# A nanobody against the ribosomal silencing factor RsfS

The target is RsfS from Bacillota: MTSLEQARKIVQVMDSKKAKDIRLIKIEGISSLGDYFVVASASNTTQVKAIADEVEDEMTKLGLEPNRVEGRQSAQWILMDYYDVMVHVFLDEARSFYNLERLWSDAPQLDISDLLTQN

The starting binder is a nanobody (VHH): QVQLVESGGGLVQPGGSLRLSCAASGFKLRLYLNTWVRQAPGKGPEWIAVILGPISLYRTDSTKGRFTISRDNAKNTLYLQMTSLKPEDTALYYCAKDPPFGVDLEYRGPGTQVTVSS

Here is the predicted structure of the unmutated complex.
Amino acid sequence: MTSLEQARKIVQVMDSKKAKDIRLIKIEGISSLGDYFVVASASNTTQVKAIADEVEDEMTKLGLEPNRVEGRQSAQWILMDYYDVMVHVFLDEARSFYNLERLWSDAPQLDISDLLTQN
Amino acid sequence: QVQLVESGGGLVQPGGSLRLSCAASGFKLRLYLNTWVRQAPGKGPEWIAVILGPISLYRTDSTKGRFTISRDNAKNTLYLQMTSLKPEDTALYYCAKDPPFGVDLEYRGPGTQVTVSS
Repeated sequence: MTSLEQARKIVQVMDSKKAKDIRLIKIEGISSLGDYFVVASASNTTQVKAIADEVEDEMTKLGLEPNRVEGRQSAQWILMDYYDVMVHVFLDEARSFYNLERLWSDAPQLDISDLLTQN
Repeated sequence: QVQLVESGGGLVQPGGSLRLSCAASGFKLRLYLNTWVRQAPGKGPEWIAVILGPISLYRTDSTKGRFTISRDNAKNTLYLQMTSLKPEDTALYYCAKDPPFGVDLEYRGPGTQVTVSS
């Protein structure tokens, strides 16, 4: 399963859990952190944890385990390190505070409209 | 019970270096976001660097390559190595547990002053 296929699966899982403002960012050749960032947010910490948990559960079914999961306890910002794919699940307020997308504004955001439920 | 104490600030000439430390007690730094924040006189707080697991991020390109965030889990201490300091880096520097939304000391330390001046 390629890193792009993994990233697209994670987008689908996040969408199924109604994550907000899902972004797929290509960082290959721009950052040593991996090939892709997958970023989403939720309005409360319970939903942040639920999204992260579902991503982990679905990836485990595919035989993929994270190298590490950070920030789960407070759920302000959960990082799931899938080696070549970095998953970021934010509380809305934390996403606004750090404004991380500005730091990678030069990196392409991939079209994920085919992965999202309509409406 | 939860406490963060910064040290290592001071007066330094432009181009100088400082290493700030943030000693944490009452919780493990590794389990939370760790952020360095600065506040210049008359300005709001500005996050500078954040560490989460393998990720270290810096807010602006002007601090990238000059500032390095690191953590020693055994000492439960967060560091900010600053080099090539400029007068515009003059501020109160403090560390924070998670995003520093409030001014409550439970979530940040009292800070250490960095003054960059000829």

The site has a largely hydrophobic patch, formed by target Trp77 and Leu79 on a strand and Phe97, Tyr98, Leu100 and Leu103 in helices. Beside it runs a polar stretch from target Glu70 to Gln76. Numbering is sequential along each chain, rather than by an antibody scheme.

All structures and outcomes here are computed predictions, untested by experiment. Each step modifies the running best, initially the starting binder, and its substitutions are carried forward only if it improves on that design.

## CDR1 and CDR2 at the target strands

Step 1, Leu52→Trp/Phe101→Gly, is predicted to bind more weakly. Binder Leu52 originally rests against target Glu70, Trp77 and Leu79, and binder Phe101, in CDR3, against target Glu93, Ala94 and Phe97. The variant cannot be placed reliably, so the effects of adding and removing bulk remain unresolved.

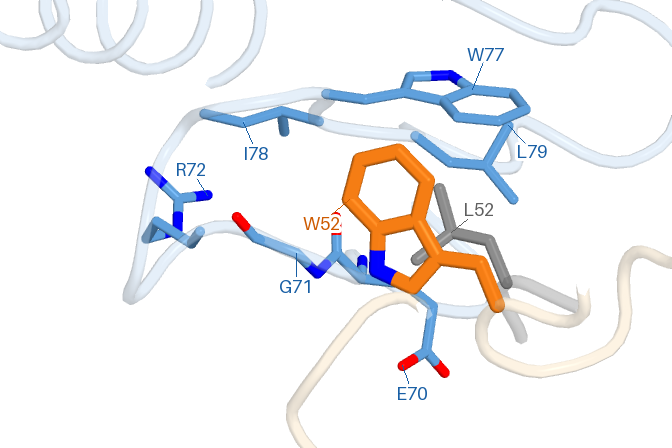
Leu52→Trp overlaid on the earlier pose, with the old side chain gray, the new one orange, and target residues including Glu70, Trp77 and Leu79 blue. In every panel, a dashed line is a polar contact in that particular model; a bond that most other predictions lack is treated as absent in the text.

Step 2, Arg30→Ser/Leu52→His, is predicted to bind more tightly and becomes the running best. Histidine keeps leucine's packing partners and adds hydrogen bonds to the backbone of target Glu70 and Trp77. In CDR1, arginine only grazes target Glu70, whereas serine lies against it and pairs its backbone with target Gly71. Binder Leu31 and Gly53 gain backbone hydrogen bonds to target Gln73 and Glu70, respectively. This polar network plausibly explains the gain, though neither substitution is isolated.

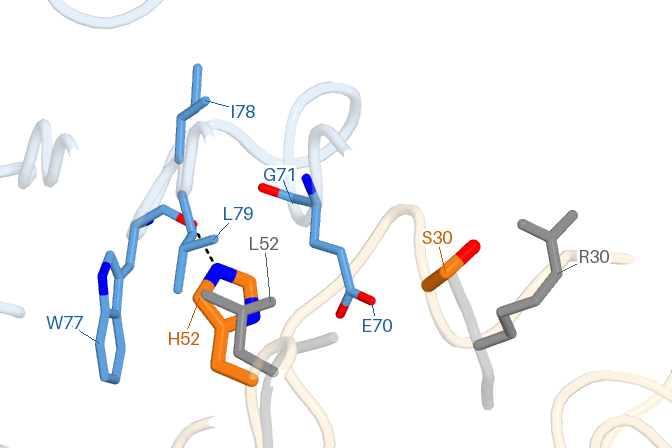
Arg30→Ser/Leu52→His beside target Glu70, Gly71, Trp77 and Leu79.

Step 3, Leu33→Ala/His52→Trp, is far inferior by the score. Alanine shortens the CDR1 side chain that meets target Trp77 and Tyr98, while tryptophan replaces the hydrogen-bonding histidine. Either loss could matter, but no dependable pose emerges to distinguish them.

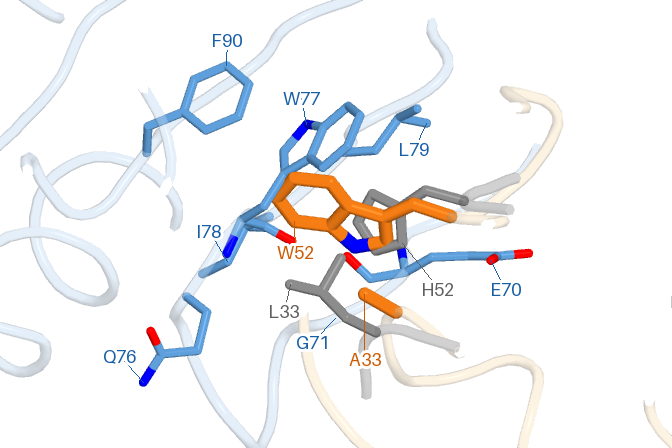
Leu33→Ala/His52→Trp overlaid on the earlier pose near target Glu70, Trp77 and Leu79.

With Leu31→Glu/His52→Trp in step 4, the modelled interaction gets weaker. Tryptophan retains histidine's neighbours and reaches target His88, but lacks its hydrogen bonds. The pose shifts, and binder residues 30 and 31 lose their backbone pairing with target Gly71 and Gln73. The larger ring may push CDR1 out of register, although glutamate could contribute.

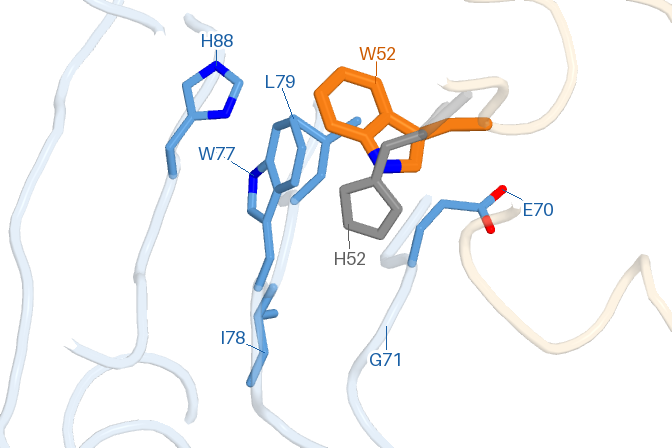
His52→Trp among target Glu70, Trp77, Leu79 and His88.

## CDR2 and the hydrophobic patch

Step 5, Leu57→Lys, is predicted to bind more weakly. Leucine contacts target Trp77, Leu100 and Leu103. Of these, lysine keeps only Leu103, while contacting target Tyr98 and hydrogen-bonding to its backbone. That bond apparently does not repay the lost packing and the cost of placing a charge among nonpolar groups.

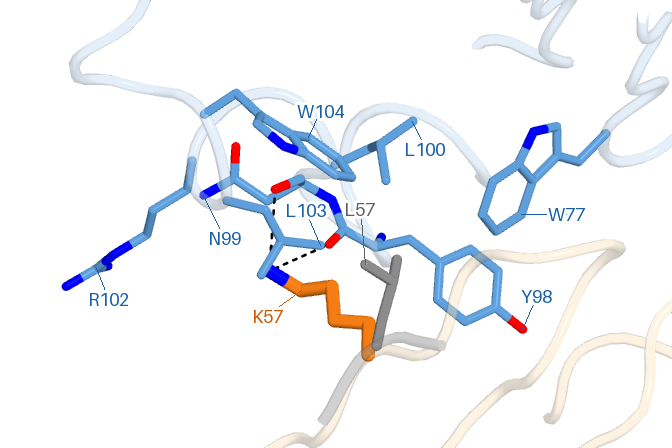
Leu57→Lys near target Trp77, Tyr98, Leu100 and Leu103.

In step 6, Gly53→Tyr/Pro54→Phe is inferior by the score. In the running best, the glycine backbone bonds to target Glu70, and the proline nestles among target Leu33, Arg68, Leu79 and Met86. Glycine and proline often shape tight turns, which aromatic replacements might distort, but the variant's placement is uncertain.

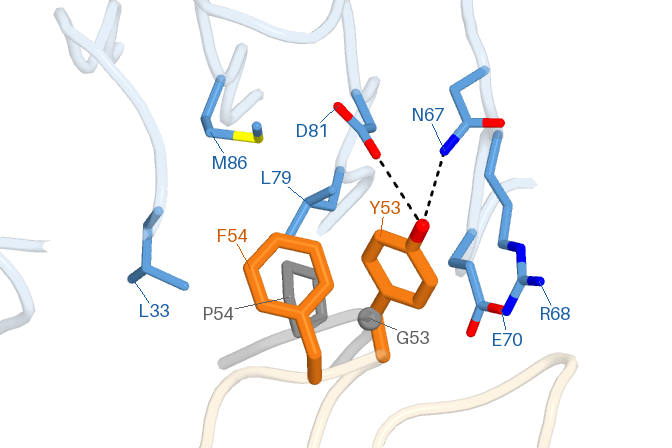
Gly53→Tyr/Pro54→Phe with target Leu33, Arg68, Glu70, Leu79 and Met86.

Step 7 makes Pro54→Phe alone, and the modelled interaction weakens. Again there is no trustworthy pose. This substitution is thus unfavorable even with binder Gly53 intact, suggesting that proline's compact, rigid ring supplies something beyond hydrophobicity.

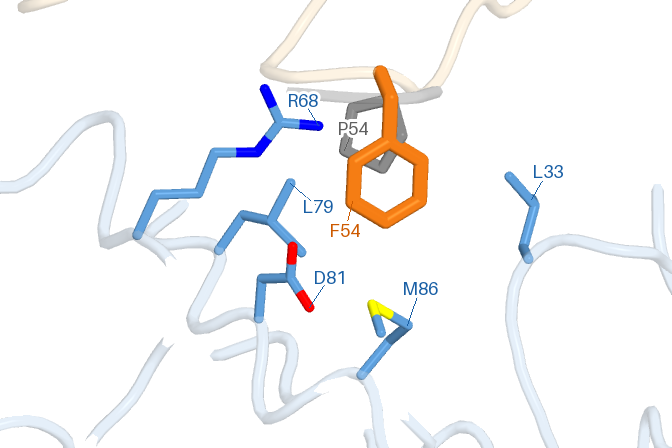
Pro54→Phe beside target Leu33, Arg68, Leu79 and Met86.

Step 8, Leu31→Glu/Leu57→Ile, is superior by the score and is carried forward. Binder Glu31 keeps the backbone bond to target Gln73 and adds one to Ser74. Isoleucine preserves leucine's contacts with target Trp77, Leu100 and Leu103. Binder Ile55 gains packing against target Trp77 and Met86, though binder Pro100 leaves target Phe97. The credit cannot be divided, but tolerance of glutamate here points to tryptophan as the likelier problem in step 4.

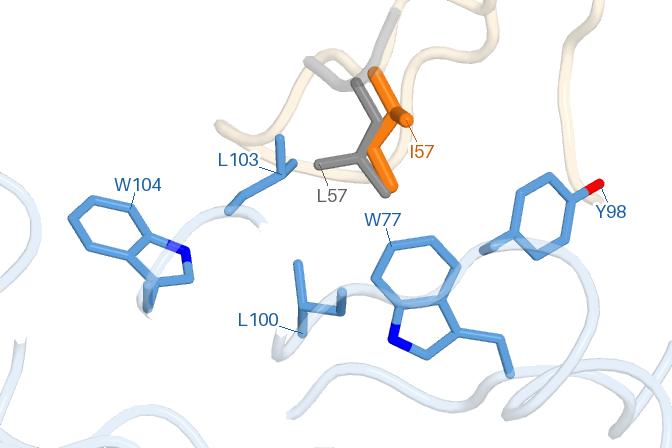
Leu57→Ile against target Trp77, Leu100 and Leu103.

## CDR3 and the interface rim

Step 9, Ser56→Val/Phe101→Asp/Leu105→Pro, is predicted to bind more tightly, and all three substitutions are kept. Binder residue 56 only brushes target Leu103 before and after, and residue 105 has no lasting contact in either form. Aspartate gives up phenylalanine's packing against target Glu93, Ala94 and Phe97. Binder His52 also loses its bond to the target Glu70 backbone. The contacts do not explain this gain.

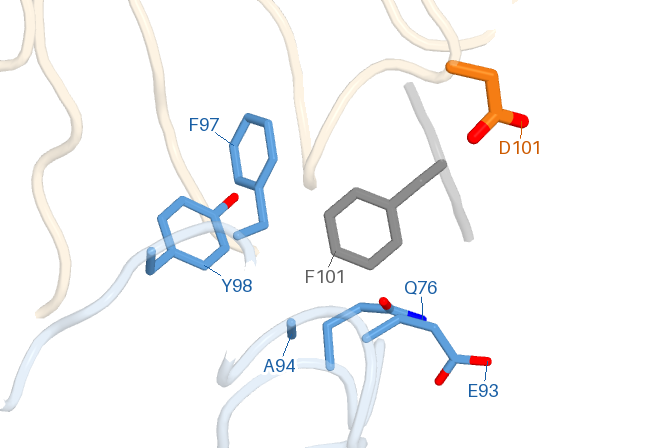
Phe101→Asp near target Glu93, Ala94 and Phe97.

Arg59→Tyr/Pro99→Thr, step 10, is inferior by the score. Tyrosine makes only a glancing contact with target Leu103, where arginine had no steady partner. Threonine retains proline's packing against target Gln76 and Tyr98 and adds a hydrogen bond to Gln76. However, binder Glu31 loses its backbone bond to target Gln73, and binder Ile55 leaves target Met86. These losses may outweigh the local gain.

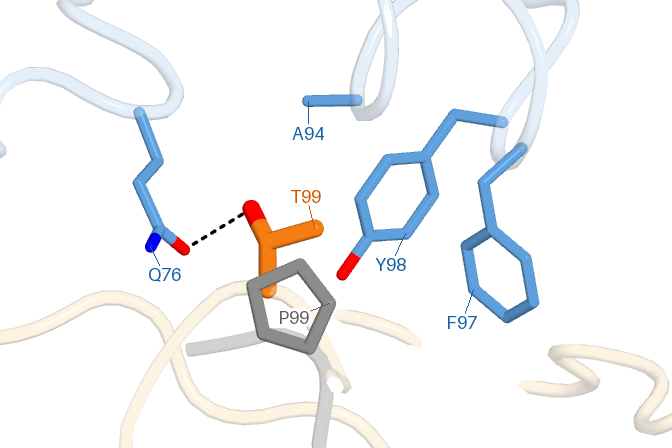
Pro99→Thr beside target Gln76, Phe97 and Tyr98.

## The polar loop and the surface around target Tyr98

In step 11, Tyr32→Asn/Gly53→Lys makes the modelled interaction far weaker. It removes the ring lying against target Gln73 and Ser74 and puts a long side chain where the binder backbone approaches target Glu70. Lost packing and crowding are both plausible, but the new pose is too uncertain to interpret.

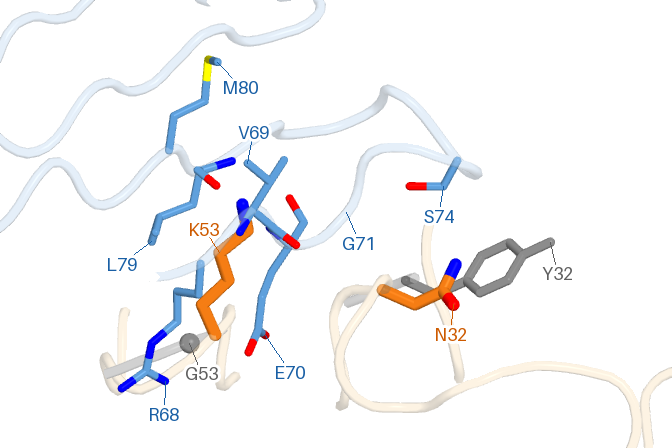
Tyr32→Asn/Gly53→Lys overlaid on the earlier pose near target Arg68, Glu70 and Ser74.

Step 12, Ile57→Val, is predicted to bind more weakly. Isoleucine at this stage touches target Trp77, Tyr98, Leu100 and Leu103, whereas valine reaches only Leu103. Both are nonpolar and β-branched, so the likely cause is valine's shorter reach.

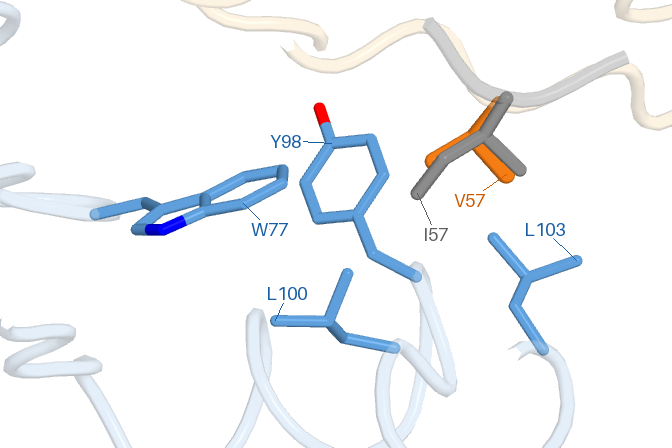
Ile57→Val with target Trp77, Tyr98, Leu100 and Leu103.

Step 13, Ile57→Trp/Asp98→Thr, is far inferior by the score. Tryptophan may overfill the space isoleucine occupies, while threonine removes the CDR3 carboxylate that hydrogen-bonds to target Ser74. With no reliable placement, this step cannot separate the two effects.

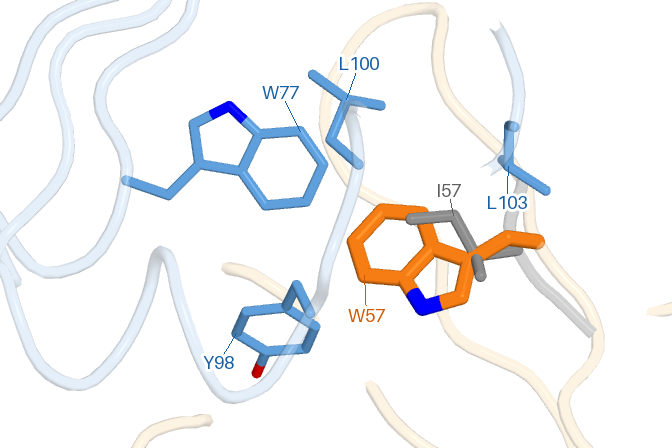
Ile57→Trp overlaid on the earlier pose near target Trp77, Tyr98, Leu100 and Leu103.

Asp98→Thr alone, step 14, is predicted to bind far more weakly. Threonine makes no persistent target contact, so the bond to target Ser74 disappears. Binder Glu31 also loses its backbone bond to target Gln73, and binder Pro99 its packing against target Gln76. Aspartate therefore appears to anchor this region. Its loss could account for step 13, leaving the effect of binder Trp57 unknown.

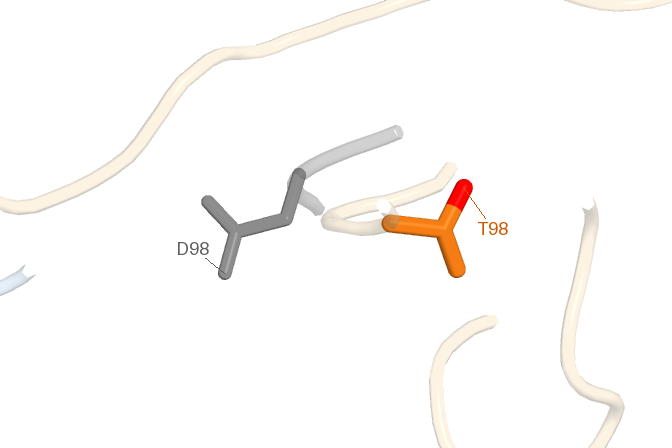
Asp98→Thr with the old binder laid onto the new pose and no target residue close enough to draw.

With Thr35→Asn in step 15, the modelled interaction gets stronger, giving a new running best. This CDR1 threonine hydrogen-bonds to target Tyr98 in the starting design but by now scarcely reaches it. Asparagine restores the bond, probably because its polar group extends farther from the backbone.

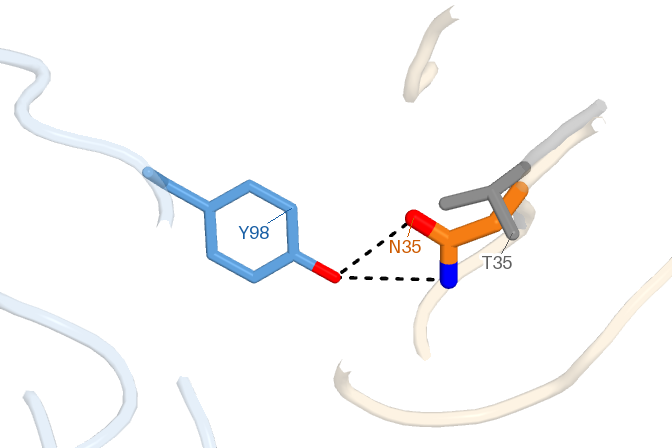
Thr35→Asn beside target Tyr98.

Step 16, Val50→Tyr/Ile55→Trp, is far inferior by the score. In the running best, the CDR2 valine sits against target Tyr98, and the isoleucine against target Trp77, Met86 and His88. Large rings may not fit these already packed positions, though the variant yields no credible pose to confirm this.

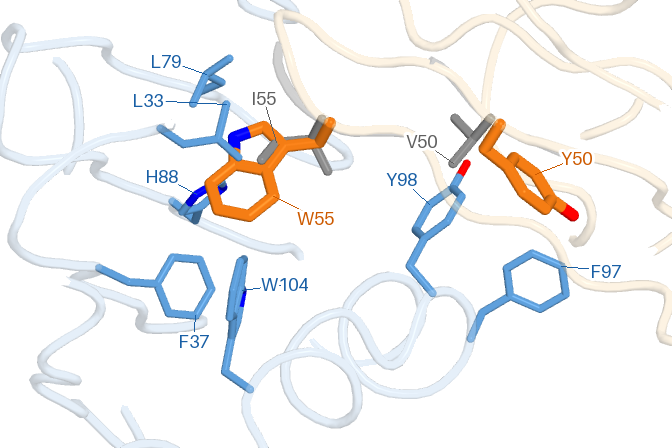
Val50→Tyr/Ile55→Trp near target Phe37, Leu79, His88 and Tyr98.

## The whole interface

The overall best design comes from step 15 and is predicted to bind far more tightly than the start. It carries Arg30→Ser/Leu31→Glu/Thr35→Asn/Leu52→His/Ser56→Val/Leu57→Ile/Phe101→Asp/Leu105→Pro.

Its sequence is: QVQLVESGGGLVQPGGSLRLSCAASGFKLSEYLNNWVRQAPGKGPEWIAVIHGPIVIYRTDSTKGRFTISRDNAKNTLYLQMTSLKPEDTALYYCAKDPPDGVDPEYRGPGTQVTVSS

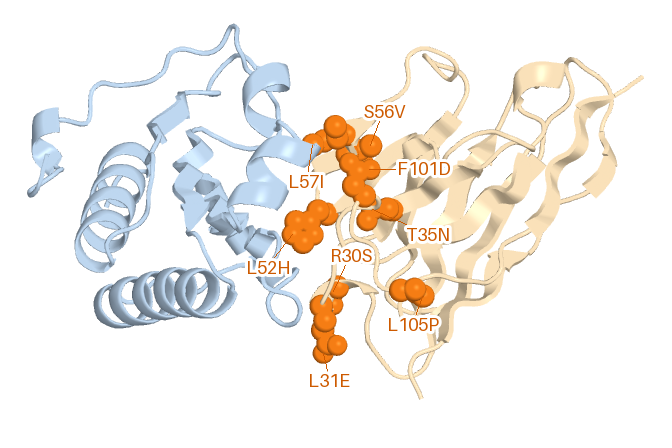
The final complex, with the target pale blue, the binder pale orange, and side chains that differ from the start as orange spheres.

Along the target's polar stretch, the predictions favor backbone pairing through binder residues 30 and 31, with binder Tyr32 packed alongside and binder Asp98 bonded to target Ser74. At the strands, they favor a modest, hydrogen-bonding histidine at binder position 52, followed by compact Gly53 and Pro54.

On the hydrophobic patch, they favor an aliphatic side chain with isoleucine's reach at binder position 57 and an asparagine at 35 to bond with target Tyr98. Binder Leu33, Val50, Ile55, Pro99 and framework Trp47 supply the surrounding packing, while an aromatic ring at 101 appears dispensable.

The clearest things to avoid in the binder are threonine at 98, lysine or valine at 57, and phenylalanine at 54. Bulkier replacements at 50, 52, 53 and 55 (tryptophan, tyrosine or lysine) also accompany weaker predicted binding, although each appears only alongside another substitution.